The target is a bacterial VOC domain-containing protein. Its site lies mostly on beta strands, where aromatic and aliphatic side chains sit among charged and polar ones.

Target sequence: MDEQIERLVEDFESGRLSRRQLVRHLAAAAAALAVGARPAAGRGDDEHTFRATGIDHLALRVTDVDRSRRFYERHLGLAATRCSADLCFLDCGDDFLALFRGPRPGLDHFSFAVEGFRPDDAVARLEAAGLAPRRRENRVYFDDPDGLEVQVSPGG

The starting design is a helical minibinder of 93 residues: SENAKAFLEALKFFLEKGYIDEDLLEEYEKAKEAFEKDLIAEGLKAFADLFSKISQKNPNFKKDFLEFVKEMKKKEPEKFKKFLQNFLMIMEI

Structure prediction before any mutation:
């Protein structure tokens, strides 16, 4: 067994790593092993454009970030991790809720972690599916049929 | 707002350094108008999109941007802290 994996497990069991951090490290290690051996990606027989592994975050537009932060802390016990007057992240297990200040309340976007995410590959897959991807660094956005903005990302 | 003003300064920096070409002008104007109207979420999203597009086209951009941020830290530390927090947060989502 790889000493690296043993250390990660020890860190998780001791509480030094969260479950999300452990999964991210193990996924990165698996991806590193797969990259060297991975054949050219053929998507001819794939049932899905992506295989989602979880929701990474939800992003809401709200008119008062502090008011909404207090609401979710009080009623759902979410933990605020990083906040300003304009943005706030509230942890919820391995996922998080992002709050954006703006005049029109609603869903801004939601994010899915997907297997084997690479930005160039994700753009190519979405274009092949007839969708209009919008890449931002290590994340890719596209619209669902109702105009709701979806993000795919490596997670974490 | 003070946060909107900091991002408008960053947009001015991009323009003055020659990072806004014809292909990016529409995205630049979108971000600028949003911040001028204090539409913070809209402005931050457009700024993040613009930042990514400039960075993809210009390998030295992130270095120049870092120098801009270092000058802000030196001259206006409170503005720097707020700007950096919002910038790092929007780039994470």
């Amino acid at each position: 067994m790889d000493e690296q994996i043993e250390r990660l497990v020890e860190d998780f069991e001791s509480g030094r790593l969260s479950r999300r951090q452990l999964v991210r490290h193990l996924a990165a290690a698996a991806a590193a092993l797969a990259v060297g051996a991975r054949p050219a990606a053929g998507r001819g027989d794939d049932e899905h454009t992506f295989r989602a592994t979880g929701i990474d975050h939800l992003a809401l537009r709200v008119t008062d970030v502090d008011r909404s932060r207090r609401f979710y802390e009080r009623h759902l016990g979410l933990a605020a991790t990083r906040c300003s007057a304009d943005l706030c992240f509230l942890d919820c297990g391995d996922d998080f809720l992002a709050l954006f200040r703006g005049p029109r309340p609603g869903l801004d976007h939601f994010s899915f972690a997907v297997e084997g995410f690479r930005p160039d590959d994700a753009v190519a897959r979405l274009e092949a599916a007839g969708l209009a991807p919008r890449r931002r660094e290590n994340r890719v956005y596209f619209d669902d049929p109702d105009g709701l903005e979806v993000q795919v990302s490596p997670g974490g | 707002s003070e946060n909107a003003k900091a991002f408008l300064e960053a947009l001015k920096f991009f323009l003055e350094k020659g990072y806004i070409d014809e292909d990016l002008l529409e995205e630049y104007e979108k971000a600028k108008e949003a911040f001028e109207k204090d539409l913070i979420a809209e402005g931050l999203k457009a700024f993040a999109d613009l930042f990514s597009k400039i960075s993809q086209k210009n390998p030295n951009f992130k270095k120049d941007f870092l120098e801009f941020v270092k000058e802000m830290k030196k001259k206006e530390p409170e503005k720097f802290k707020k700007f950096l927090q919002n910038f790092l947060m929007i780039m994470e989502i």

All structures and binding changes described here come from computation, not experiment. Each variant is made from the baseline, the best design so far, and compared with it. Edited residues always belong to the binder.

## Variant 1

N3 hydrogen-bonds to target D86, S52 to target E137, and A41 and I90 rest against target F100. What follows from N3F, A41E, S52R and I90L?

Prediction: Computed binding goes down sharply, with no reliable docking. Glutamate may fit poorly beside the target's aromatic ring, but any of the four edits could be responsible.

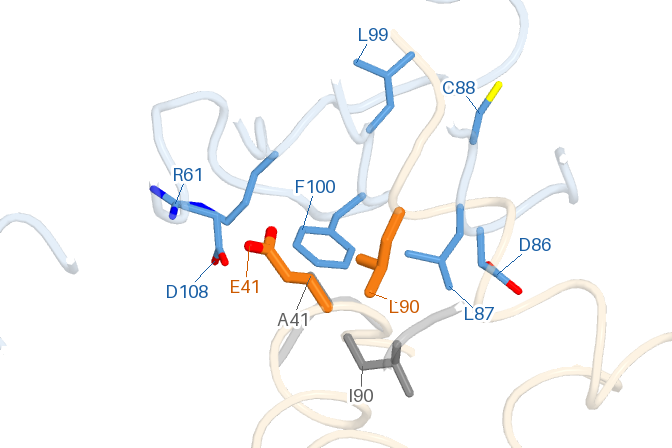
A41E and I90L laid onto the earlier pose near target L87 and F100, with old side chains gray, new ones orange and target residues blue. Here and below, any dashes link polar atoms that lie close in one sampled model; a bond that most other predictions lack is treated as absent in the text.

## Variant 2

What about N3D, at the hydrogen bond to target D86, together with D49E, where the aspartate only grazes target R136?

Prediction: Computed binding is essentially unchanged, and the baseline stays. E49 still grazes R136, while D3 sits near the like-charged D86. Elsewhere, binder I93 gains target A98, and contacts with target R101, P103 and R104 are lost.

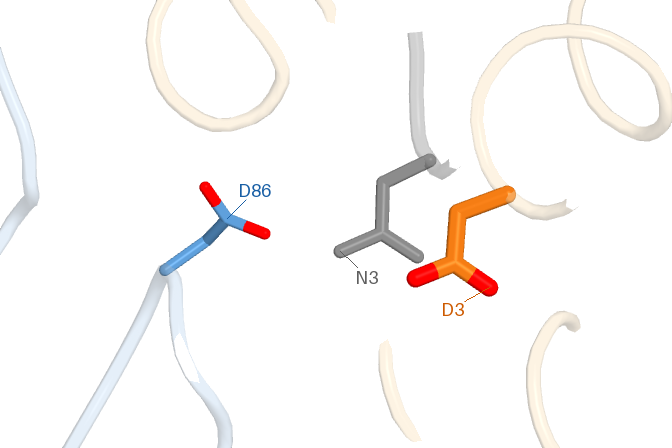
N3D beside target D86.

## Variant 3

E92 forms a salt bridge with target R82, and the terminal I93 nestles among target H57, F89, F96, F100 and H109. How do E92Q and I93E fare?

Prediction: They bring a large predicted loss, and the binder's placement becomes uncertain. Burying a charge among aromatic rings is probably costly, and removing the salt bridge may add to that cost.

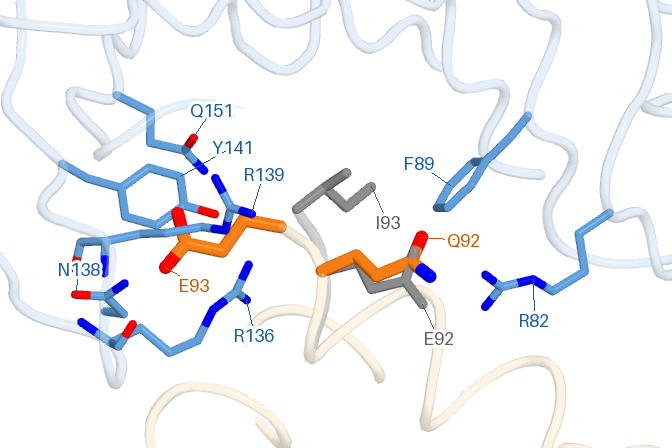
E92Q and I93E laid onto the earlier pose near target R82, F89 and Y141.

## Variant 4

N3 and N86 both hydrogen-bond to target D86, and N86 also bonds to target S84. What do N3L and N86M do?

Prediction: The pair is predicted to diminish binding greatly, leaving no dependable complex. Neither nonpolar side chain can replace those hydrogen bonds, which may explain the result.

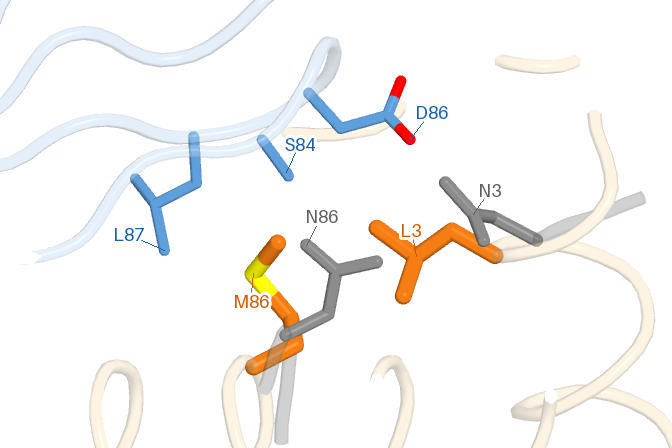
N86M and N3L near target S84, D86 and L87.

## Variant 5

K45 forms salt bridges with target D108 and E149, while M91 lies against target E137. What happens with the aromatic replacements K45W and M91Y?

Prediction: Computed binding goes down, and the new contacts cannot be assigned. Removing the positive charge that faces two target acids is a plausible cause, though M91Y may contribute.

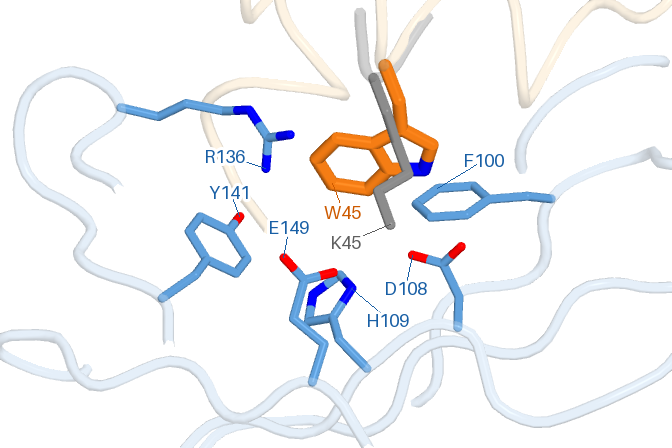
K45W near target D108, R136 and E149.

## Variant 6

D38 brushes target R101, and M89 lies across target R82, L87, C88 and F89. What if D38Y and M89V join K45N and M91H, at the two positions just examined?

Prediction: The predicted loss is large, with no clear binding mode. Asparagine cannot form lysine's salt bridges, and valine may be too short to cover methionine's patch, but these effects cannot be separated.

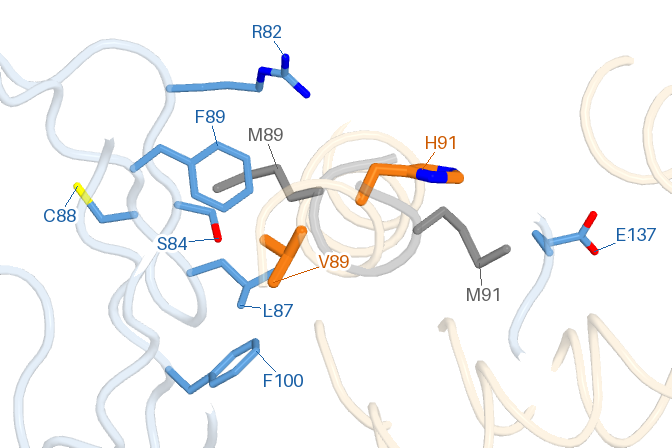
M89V and M91H laid onto the earlier pose near target L87, F89 and E137.

## Variant 7

Q85 hydrogen-bonds to the backbone of target C83, and I93 occupies the aromatic pocket. Where do Q85D and I93Q lead?

Prediction: Computed binding goes down steeply, and no trustworthy arrangement emerges. The pocket may disfavor even an uncharged polar side chain, although Q85D could also be to blame.

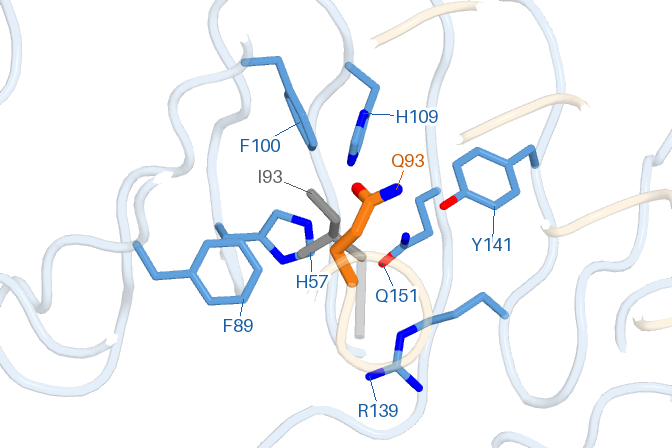
I93Q among target H57, F89, F100 and H109.

## Variant 8

Suppose N3L and Q85D are paired, changing the residues that hydrogen-bond to target D86 and C83. What results?

Prediction: There is a predicted loss, again without a reliable placement. Both edits remove an amide able to donate a hydrogen bond, which may matter along this edge of the site.

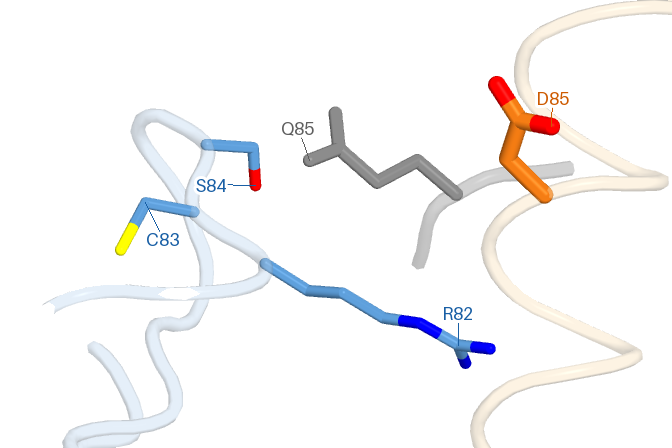
Q85D near target R82, C83 and S84.

## Variant 9

E42 pairs with target R104, and S52 touches target R136 and E137. What is the effect of E42Y and S52Y?

Prediction: Computed binding holds about level, so neither edit is kept. Y42 gives up the salt bridge and leans on target R61. Y52 retains its neighbors but hydrogen-bonds to target R135 instead of E137. The new contacts may roughly offset those lost.

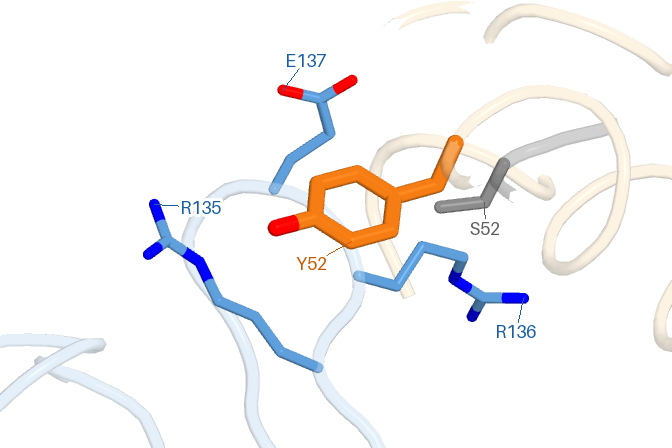
S52Y beside target R135, R136 and E137.

## Variant 10

E42 forms a salt bridge with target R104, as K45 does with target D108 and E149. What comes of E42D and K45R, which preserve both charges?

Prediction: The pair is predicted to boost binding, and this variant becomes the baseline. The salt bridges persist, and R45 also reaches target F100, despite approaching the positive target R136. Arginine's broad, flat end may suit a spot between acids and a ring, though D42 could share the credit.

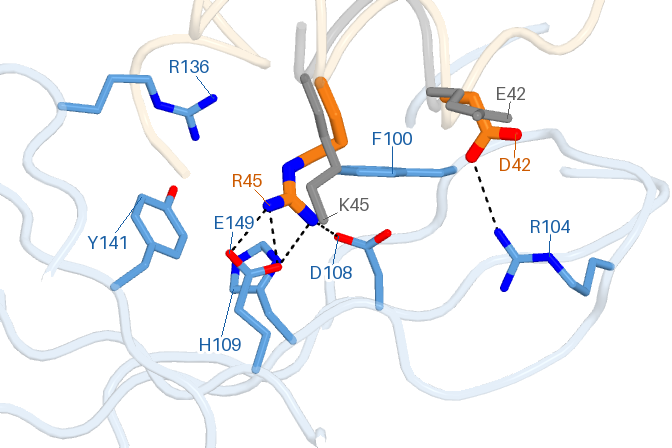
K45R and E42D with target F100, R104, D108 and E149.

## Variant 11

A41 sits against target R61 and F100, its backbone hydrogen-bonded to that of target R101. M91 now only skims target E137 and R139. How does the design respond to A41F and M91V?

Prediction: These edits are predicted to diminish binding markedly, and the docking is unresolved. With the backbones so close, position 41 probably lacks room for a large side chain, a reading that also fits A41E.

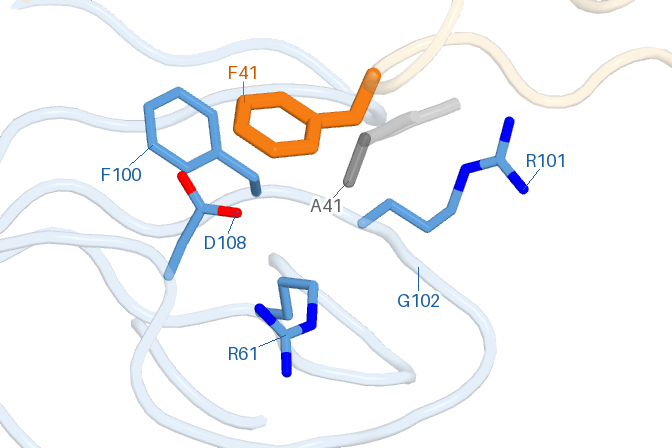
A41F near target R61, F100 and R101.

## Variant 12

F35 has no lasting target contact, N86 bonds to target S84 and D86, I90 touches target F100, and I93 fills the pocket. What do F35L, N86E, I90V and I93L do together?

Prediction: Computed binding goes up, and all four edits carry forward. L93 keeps the target's phenylalanines and adds A98, while easing off its histidines. V90 stays on target F100, now joined by binder L44. E86 bonds to target S84 and the backbone of D86, despite the like charge. Better nonpolar fit is a possible reason, but no edit is isolated.

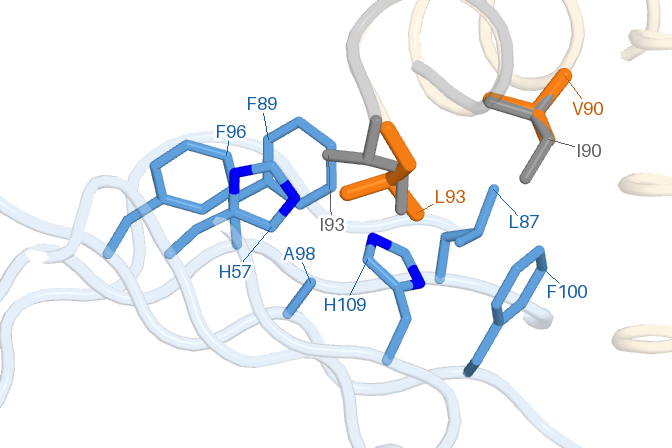
I93L and I90V among target F89, F96, A98 and F100.

## Variant 13

Neither K5 nor K82 touches the target consistently. What happens when K5E and K82D reverse their charges?

Prediction: A predicted gain puts both edits into the baseline. The new residues also lack steady target contacts, so direct interactions do not explain it. A more negative binder might suit the site's many arginines at long range.

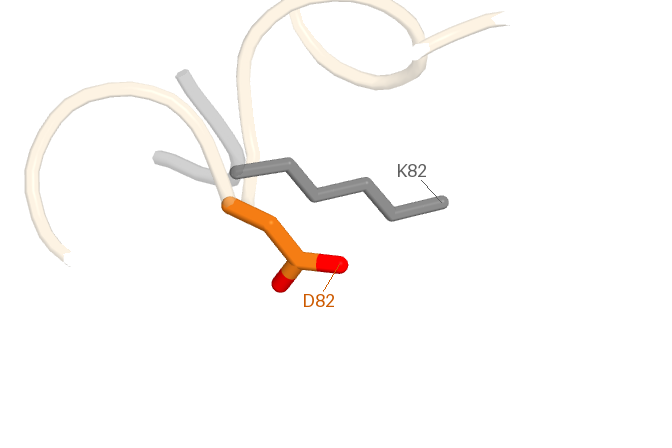
K82D, with no target residue near enough to draw.

## Variant 14

M89 covers target L87 and F89, and L93 sits in the neighboring pocket. What should we expect from M89E and L93S?

Prediction: The outcome is a large predicted loss, with no convincing complex. A charged side chain and a small polar one probably leave this nonpolar surface poorly covered.

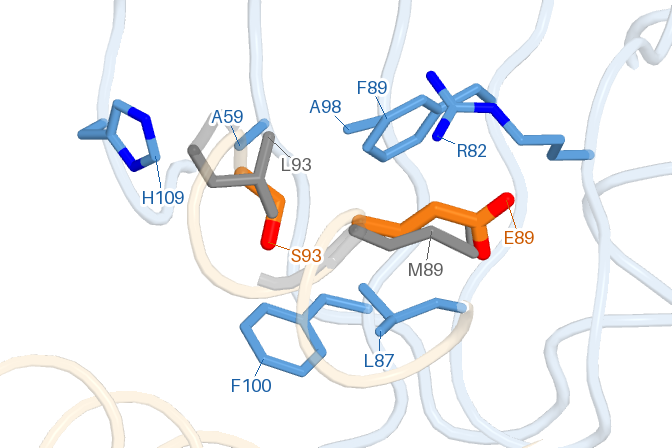
L93S and M89E laid onto the earlier pose near target L87, F89, A98 and F100.

## Variant 15

L39, in a loop, rests on target P103, while K73 has no stable target contact. How do L39M and K73M turn out?

Prediction: Computed binding goes up, and both edits are kept. M39 still touches P103, and M73 finds no steady partner. Flexible methionine may settle better against the proline, but the contacts reveal no clear cause.

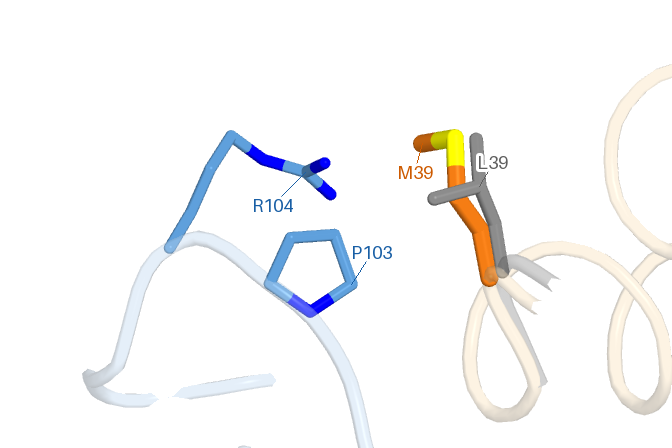
L39M beside target P103 and R104.

## What the target wants

The best design is variant 15, with a large predicted gain over the start. It carries K5E, F35L, L39M, E42D, K45R, K73M, K82D, N86E, I90V and I93L.

Final sequence: SENAEAFLEALKFFLEKGYIDEDLLEEYEKAKEALEKDMIADGLRAFADLFSKISQKNPNFKKDFLEFVKEMMKKEPEKFKDFLQEFLMVMEL

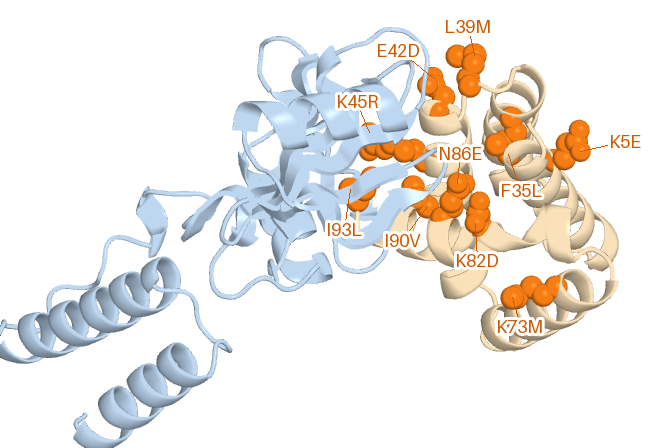
The final complex, with the target pale blue, the binder pale orange and side chains that differ from the start as orange spheres.

The predictions favor a nonpolar anchor at the binder's C-terminal end: L93 in the aromatic pocket, M89 across target L87 and F89, and V90 on target F100. The backbone of L93 also hydrogen-bonds to target H109, Y141 and Q151. On the binder's third helix, they favor a small residue at 41 and a positive one at 45, facing target D108 and E149.

Around this core, the preferred model pairs binder D38, D42, D49 and E92 with target R101, R104, R136 and R82, respectively. It also keeps hydrogen-bonding side chains at binder positions 3, 85 and 86.

The predictions disfavor polar residues at binder position 93, a shortened or charged 89, bulk at 41, loss of charge at 45, aspartate at 85, and nonpolar replacements at 3 or 86. Because every variant combines edits, each of these preferences remains an inference.